The target is a bacterial PIN domain-containing protein: MTWSILYEFMRVTTHPRVMRKPWTAPQAMAFVSALLQSPGLGVLVATDRHVRVAAQVVSELPWISGNRVHDAHTAILMREHGVRRICTRDSDFRRFPFVEVVDPL

The starting design is a 74-residue minibinder: EKDKPKYFFHFGDDDDEEQLPLFLQPPTEKPSEEKKKEFKSILKELKKEFKNTKSKKIKQLLAFLEFVDKVLFN

Co-folded model of the target and the binder:
Amino acid sequence: MTWSILYEFMRVTTHPRVMRKPWTAPQAMAFVSALLQSPGLGVLVATDRHVRVAAQVVSELPWISGNRVHDAHTAILMREHGVRRICTRDSDFRRFPFVEVVDPL
Amino acid sequence: EKDKPKYFFHFGDDDDEEQLPLFLQPPTEKPSEEKKKEFKSILKELKKEFKNTKSKKIKQLLAFLEFVDKVLFN
């Protein structure tokens, strides 16, 4: 499952008991599609360096285990692409020394 | 040019969910005033509708949309 928040958006915006004026499903999808296609928004795609960067990060941070692996995946993609700043309320990202946590607001 | 800072957005603190590997960077070309107005209108409506929400996912969505507004539609 990769898109749970976007489908929650679809669920709540189209729900007659949540919205006073529910959207139609095509309207909700049109908004999501336009948002994801916005200039300045992009997707970090793993490169041919991904496994090497992952091995390096895990070697540097041997505490990575369990569900922290999902955070590590994010940090590895960031390092792989030279993206230093992460907008998050999850303080656990401070444990990745090459990552700068930015307050969303 | 690509010298503007890039931001990775994390959808909150749920470690069990796969995150969208999204980044945001201020665009070289500004969005049209029509697109900017439409987005801000929708965001205002959603913030009003979900002002007192207890849903973690809706709070995360609103935080994401606020950041999109700041970076892409400022």
């Amino acid at each position: 499952m990769t898109w749970s928040i976007l489908y929650e958006f679809m669920r709540v915006t189209t729900h007659p008991r949540v919205m006073r004026k529910p959207w139609t499903a095509p309207q909700a999808m049109a908004f999501v599609s336009a948002l994801l296609q916005s200039p300045g928004l992009g997707v970090l795609v793993a490169t041919d360096r991904h496994v090497r960067v992952a091995a390096q990060v895990v070697s540097e941070l041997p505490w990575i285990s369990g569900n922290r692996v999902h955070d590590a995946h994010t940090a590895i993609l960031m390092r792989e692409h030279g993206v230093r700043r992460i907008c998050t309320r999850d303080s656990d990202f401070r444990r990745f020394p090459f990552v700068e946590v930015v307050d969303p607001l | 040019e690509k010298d503007k800072p890039k931001y990775f957005f994390h959808f909150g603190d749920d470690d069990d969910e796969e995150q969208l590997p999204l980044f945001l960077q201020p665009p070289t070309e500004k969005p049209s005033e029509e697109k900017k107005k439409e987005f801000k209108s929708i965001l205002k409506e959603l913030k009003k509708e979900f002002k007192n929400t207890k849903s973690k996912k809706i709070k995360q969505l609103l935080a994401f949309l606020e950041f999109v507004d700041k970076v892409l539609f400022n």

The site has three main parts. The binder's first strand pairs with the target strand at Arg85 to Cys87, and its second strand and flanking loops follow target Gly40 to Leu44. Its two helices cover a largely hydrophobic face that includes target Ile5, Phe9, Val12, Phe31 and Leu35.

All structures here, and all gains, losses and ties, are computed rather than measured. Each step makes two replacements in the binder and is compared with the reference, meaning the best design so far.

## Step 1: F23I and L24K

In the second strand, Phe23 hydrogen-bonds through its backbone to target Gly42 and lies against Gly42, Val43 and Leu44. Leu24 only grazes target Gly40 and Leu41. From what the model says, the pair likely diminishes binding sharply. No reliable pose emerges, so either the branched isoleucine or the added charge could be responsible.

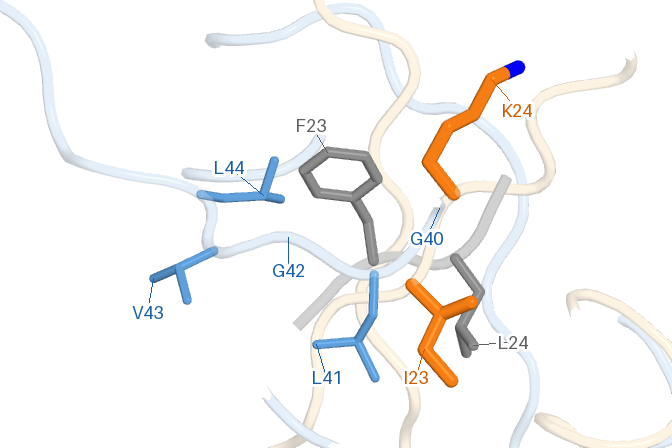
F23I and L24K overlaid on the earlier pose by target Gly40 to Leu44, with old side chains gray, new ones orange and target residues blue. Here and below, any dashes link polar atoms that lie close in one sampled model; the description keeps to bonds found in a majority of the models.

## Step 2: I58F and L72K

Both sit in the second helix, Ile58 against target Glu8 and Val12, and Leu72 against Gly40. With these replacements installed, the binder is predicted to prove far inferior. The complex cannot be placed with confidence. The ring may crowd a snug spot, or lysine may be a poor substitute for a nonpolar contact.

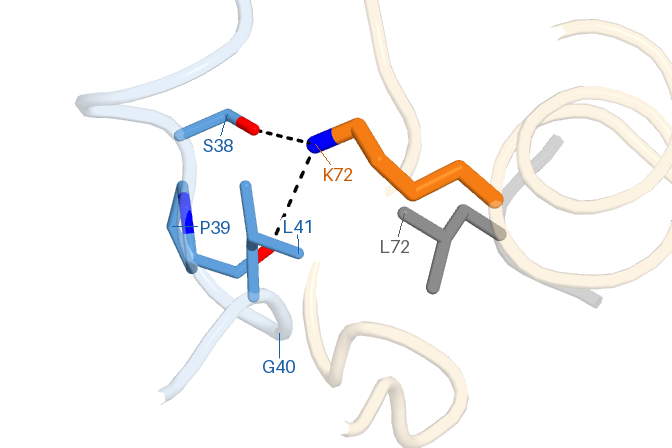
L72K beside target Ser38 to Leu41.

## Step 3: L24Q and F64Y

Leu24 is marginal to the interface, while Phe64, in the second helix, rests on target Leu35 and Leu41. This variant is predicted to perform far worse than the reference, with no dependable pose. Tyrosine's hydroxyl may lack a partner among those leucines, though L24Q could also contribute.

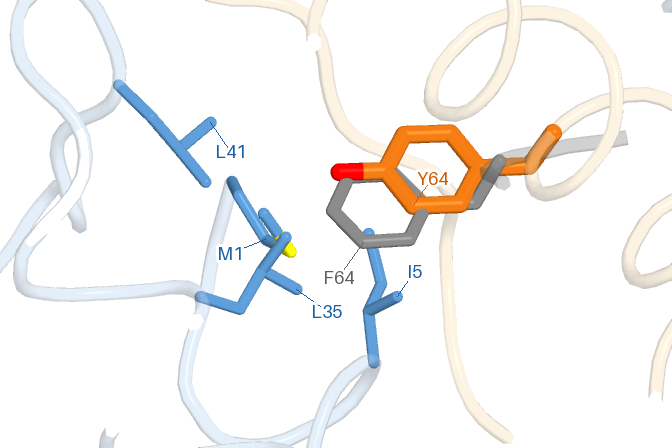
F64Y with target Met1, Ile5, Leu35 and Leu41.

## Step 4: Q25L and L61I

Gln25, in a loop, makes a backbone hydrogen bond to target Gly40. Leu61, in the second helix, meets target Ile5 and Phe9. The pair is expected to weaken binding, and the pose becomes uncertain. Isoleucine branches close to the backbone, so it may suit the helix less well and reach the target less easily.

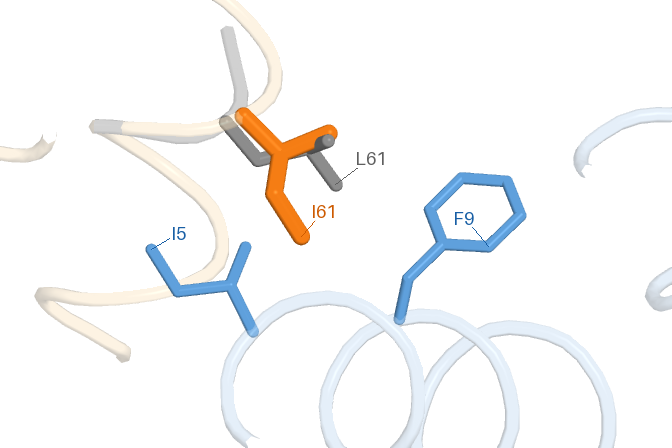
L61I facing target Ile5 and Phe9.

## Step 5: P27I and F67W

Loop residue Pro27 touches target Pro39, and Phe67 reaches from the second helix to target Cys87. Going by the model, these replacements likely cut binding severely. There is no trustworthy structure to inspect. Losing proline's rigidity might loosen the loop, or tryptophan might not fit where phenylalanine does.

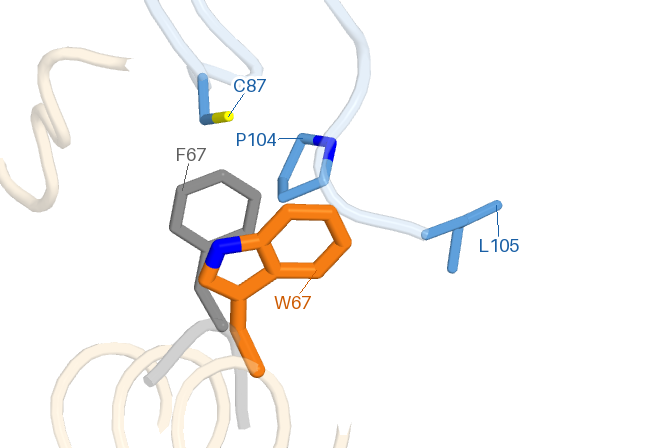
F67W near target Cys87, Pro104 and Leu105.

## Step 6: F67D and V68Y

Phe67 contacts target Cys87, and its helix neighbor Val68 contacts target Leu35. With both replacements installed, the binder is predicted to be inferior.

Tyr68 keeps Leu35 and adds packing and a hydrogen bond with target Ser38, but Asp67 holds no stable contact. Binder Lys6, Pro21 and Pro27 also let go of target Val83, Val43 and Pro39, respectively. The new hydrogen bond apparently cannot repay the lost nonpolar packing.

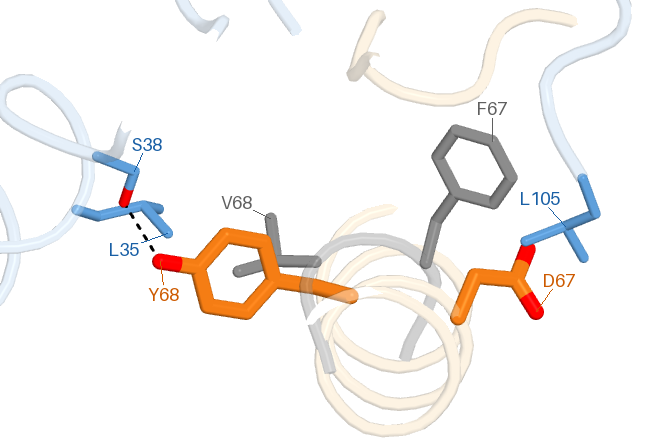
V68Y and F67D near target Leu35, Ser38 and Leu105, with the old binder overlaid on the new pose.

## Step 7: P21Y and E45K

Pro21, just before the second strand, sits on target Val43 and Leu44 and shares a backbone hydrogen bond with Leu44. Glu45, in the first helix, brushes target Met19 and Trp23. The variant is predicted to perform worse than the reference, and its placement is unreliable. The charge reversal near target Arg20 might be unfavorable, but no contacts confirm this.

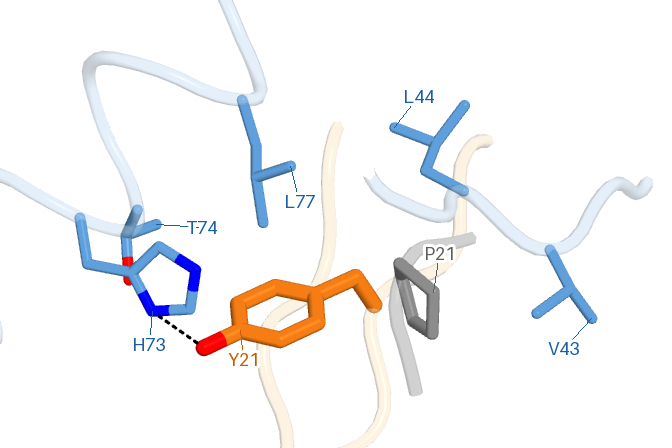
P21Y among target Val43, Leu44, His73, Thr74 and Leu77.

## Step 8: F23Q and F39V

Phe23 covers target Gly42 to Leu44, and Phe39, in the first helix, lies on target Phe31. These replacements are expected to weaken binding greatly, and no convincing pose results. Two aromatic rings disappear together, and valine is plausibly too short to reach Phe31.

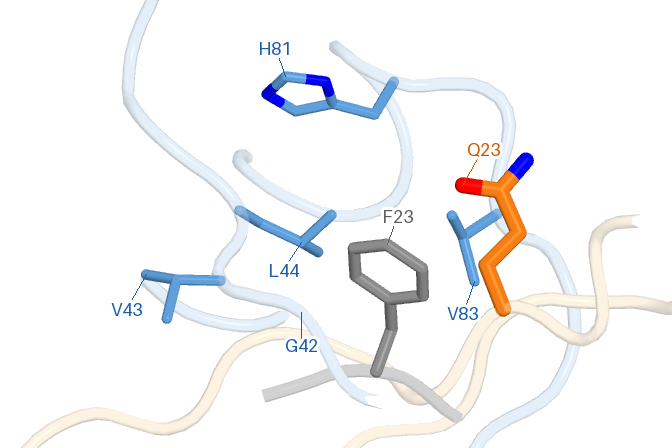
F23Q overlaid on the earlier pose by target Gly42 to Leu44, His81 and Val83.

## Step 9: P21Y and F50V

Pro21 lies against target Val43 and Leu44, and Phe50, in the first helix, against Val12, Val18 and Met19. From what the model says, the pair likely has little effect on binding, so the starting design remains the reference.

Tyr21 keeps the backbone bond to Leu44, hydrogen-bonds to target His73 and leans on His73 and Leu77. Val50 hardly reaches Val18. The pose shifts, picking up contacts with target Ser4, Val43 and Phe31, while binder His10 loses its backbone bond to Cys87. Gains and losses seem to cancel. Tyr21 can evidently be accommodated, which casts suspicion on E45K in step 7.

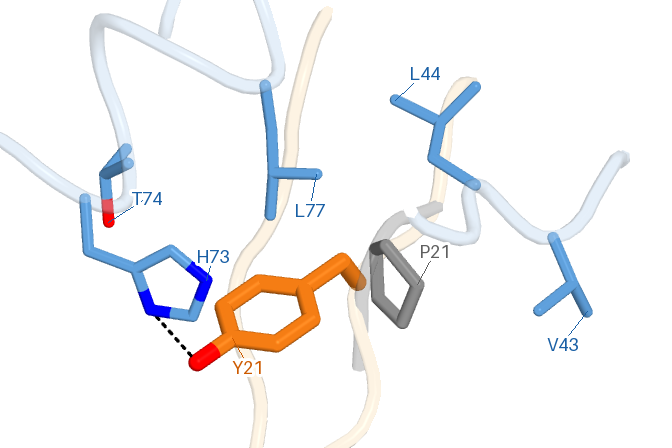
P21Y with target Val43, Leu44, His73, Thr74 and Leu77.

## Step 10: F23R and F73Y

Phe23 lies along target Gly42 to Leu44, while Phe73, near the binder's C-terminus, skims target Ser38. With these installed, the binder is predicted to prove superior, and it becomes the reference.

Arg23 retains the backbone bond to Gly42 and packs against Leu44 and Val83, while binder Leu22 gains target Val43. Tyr73 remains peripheral. Arginine's long stem may supply packing that the shorter isoleucine and glutamine could not, although none of these replacements is tested alone.

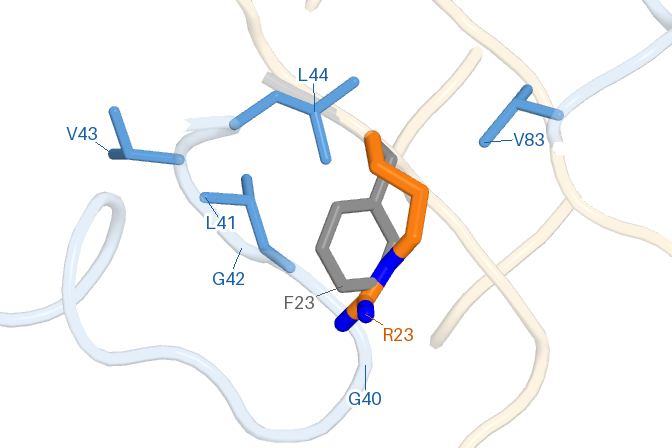
F23R beside target Gly40 to Leu44 and Val83.

## Step 11: D16E and K57R

Loop residue Asp16 has no lasting target contact. In the new reference, Lys57 of the second helix touches target Ser4, Ile5 and Glu8. The variant is predicted to perform worse than that reference.

Glu16 is still unengaged, and Arg57 keeps only Glu8, although binder Pro5 picks up target Arg85. Both charges are conserved, so the cost may lie in the fit of arginine's broader tip.

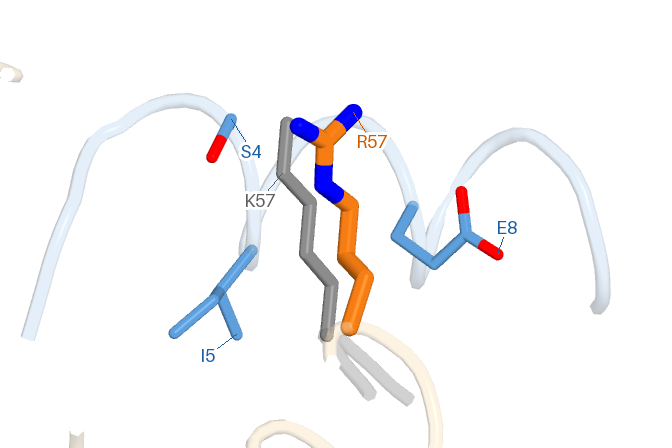
K57R near target Ser4, Ile5 and Glu8.

## Step 12: L20F and F64Y

Loop residue Leu20 now has a backbone hydrogen bond to target Met1 and nestles against Met1 and Trp3. Phe64 contacts target Met1 and Leu35. The pair is expected to weaken binding drastically, leaving no credible pose. Both replacements add bulk around Met1, where room may be limited.

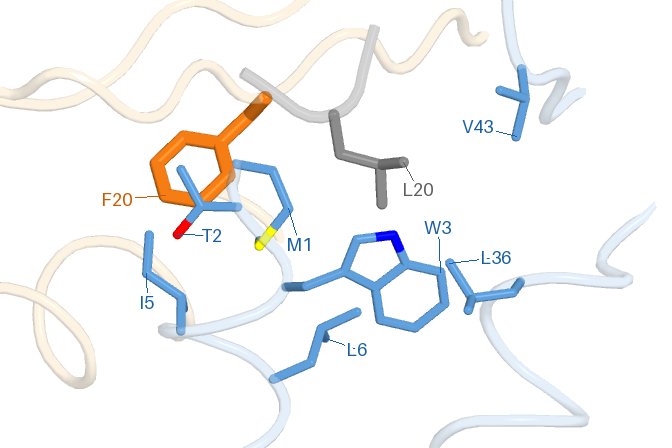
L20F overlaid on the earlier pose near target Met1, Thr2, Trp3 and Val43.

## Step 13: F11L and F64Y

Phe11, just past the first strand, touches target Cys87, Thr88, Arg89 and Pro104, while Phe64 meets Met1 and Leu35. According to the model, this combination likely diminishes binding steeply, again without a secure pose. Leucine may underfill the space at position 11. Still, F64Y has now fared very poorly with three different partners, suggesting that its hydroxyl is unwelcome.

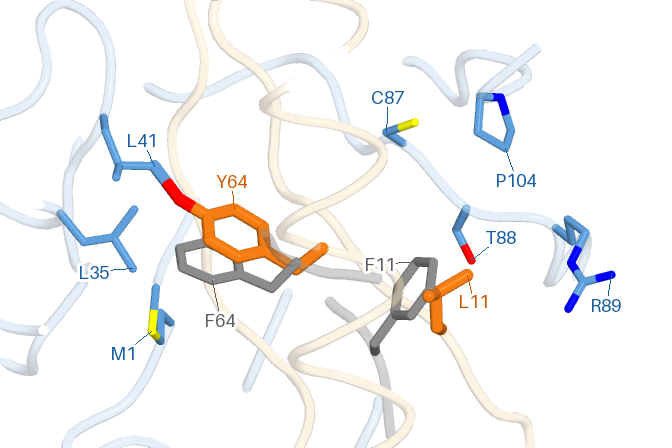
F64Y and F11L with target Met1, Leu35, Leu41, Cys87 to Arg89 and Pro104.

## Step 14: Y7Q and D15F

Tyr7, in the first strand, lies against target Arg85. Loop residue Asp15 touches target Asn67, forms a salt bridge with Arg68 and has a backbone hydrogen bond to His70. With both replaced, the binder is predicted to prove far inferior, and its position is unresolved. Glutamine lacks a flat face to offer Arg85, and phenylalanine may suit the polar loop poorly.

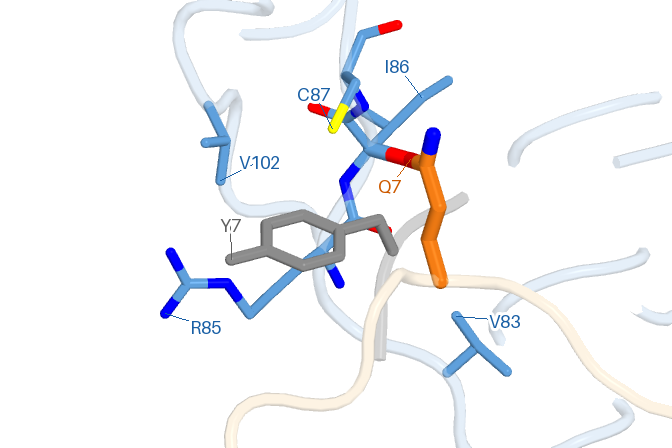
Y7Q by target Val83, Arg85 to Cys87 and Val102.

## Step 15: Y7V and S55R

Tyr7 rests on target Arg85, and Ser55, in the loop between the helices, only just reaches target Glu8. The variant is predicted to perform much worse than the reference and yields no firm pose. Valine favors strands, so this result and the previous one hint that the ring itself matters, though S55R may share the blame.

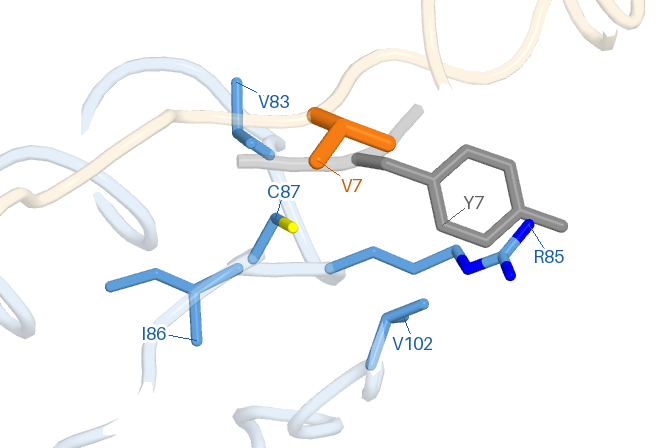
Y7V by target Val83, Arg85 to Cys87 and Val102.

## Step 16: L20R and E45Q

Leu20 sits against target Met1 and Trp3, while Glu45 scarcely meets Met19 and Trp23. These replacements are expected to weaken binding heavily, and the model settles on no pose. Like phenylalanine, arginine may be too large for position 20, and it also brings charge to a nonpolar contact.

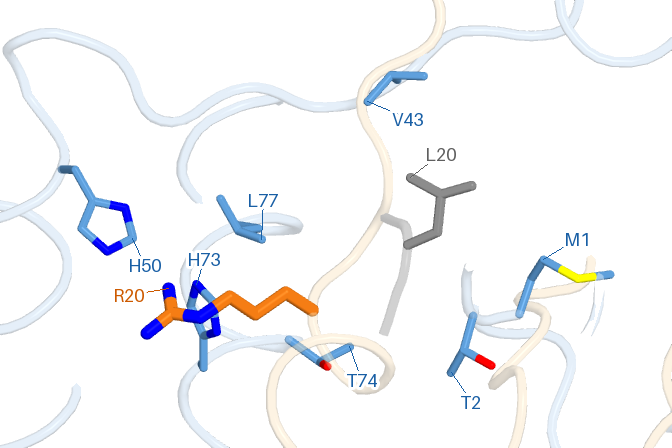
L20R overlaid on the earlier pose near target Met1, Thr2, Val43 and His73.

## Step 17: D15Q and E17S

Asp15 engages target Asn67, Arg68 and His70, including the Arg68 salt bridge. Glu17, in the same loop, touches target Thr2 and hydrogen-bonds to Ser4. From what the model says, the pair likely enhances binding, and it joins F23R and F73Y in the reference.

Neither new residue keeps a steady target contact. Instead, binder Phe9 and Glu18 gain backbone hydrogen bonds to target Met1 and Trp3, respectively, and Phe11 trades Arg89 for Met1. Thinning out this acidic loop may let it settle against the target's N-terminus. The salt bridge appears dispensable, so its loss probably does not explain step 14.

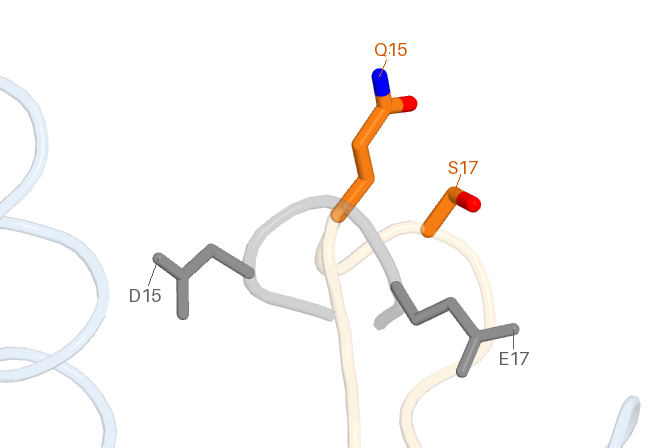
D15Q and E17S with the old binder overlaid on the new pose, and no target residue near enough to draw.

## Step 18: E18D and L61F

Glu18 hydrogen-bonds to the backbone of target Trp3 and Ser4, and Leu61 contacts Ile5 and Phe9. With these replacements installed, the binder is predicted to prove superior, and both are kept.

Asp18 retains those bonds, packs along target Thr2 to Ser4 and adds hydrogen bonds to Trp3 and Ser4. Phe61 extends its contacts to target Leu6, Phe31 and Leu35. Binder Ile58 gains target Phe9, while Lys57 loses a hydrogen bond to Ser4. The shorter acid probably caps the target helix neatly, and the ring seems to fill space that leucine, and presumably isoleucine, leaves open. Either could account for the gain.

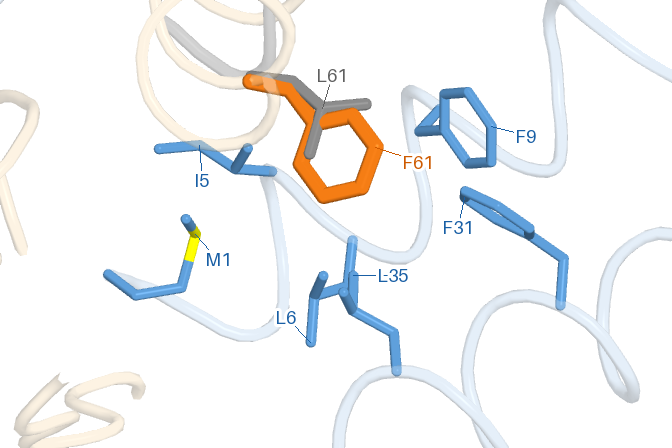
L61F among target Met1, Ile5, Leu6, Phe9, Phe31 and Leu35.

## The resulting design

The best design overall carries D15Q, E17S, E18D, F23R, L61F and F73Y: EKDKPKYFFHFGDDQDSDQLPLRLQPPTEKPSEEKKKEFKSILKELKKEFKNTKSKKIKQFLAFLEFVDKVLYN

It is predicted to bind far better than the starting design, and its interface is modelled with confidence.

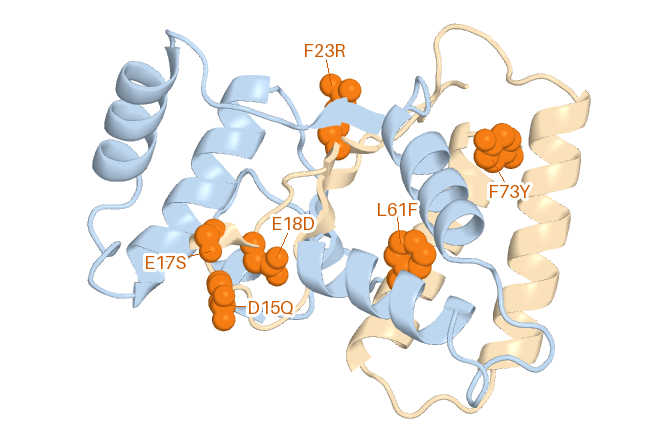
The whole final complex, with the target pale blue, the binder pale orange and the replaced side chains as orange spheres.

## What this target wants

The predictions favor backbone pairing along three stretches: binder Phe8 and His10 with target Arg85 and Cys87; binder Pro21, Arg23 and Gln25 with target Leu44, Gly42 and Gly40; and binder Phe9, Asp18 and Leu20 with target Met1 and Trp3. Around these, they favor rings at binder positions 7, 8 and 11, a short hydrogen-bond acceptor at 18, leucine at 20 and a long side chain at 23.

The target's helical face is predicted to prefer nonpolar partners: phenylalanine at binder positions 39, 61 and 64, supported by Ile42, Leu46, Ile58 and Leu65. Phe67 covers target Cys87, Val102 and Pro104.

The predictions argue most consistently against tyrosine at 64, followed by larger residues at 20, loss of the ring at 7, and tryptophan or aspartate at 67. Since replacements always come in pairs, each of these is an inference. Acidic contacts from positions 15 and 17 appear worth giving up when backbone pairing takes their place.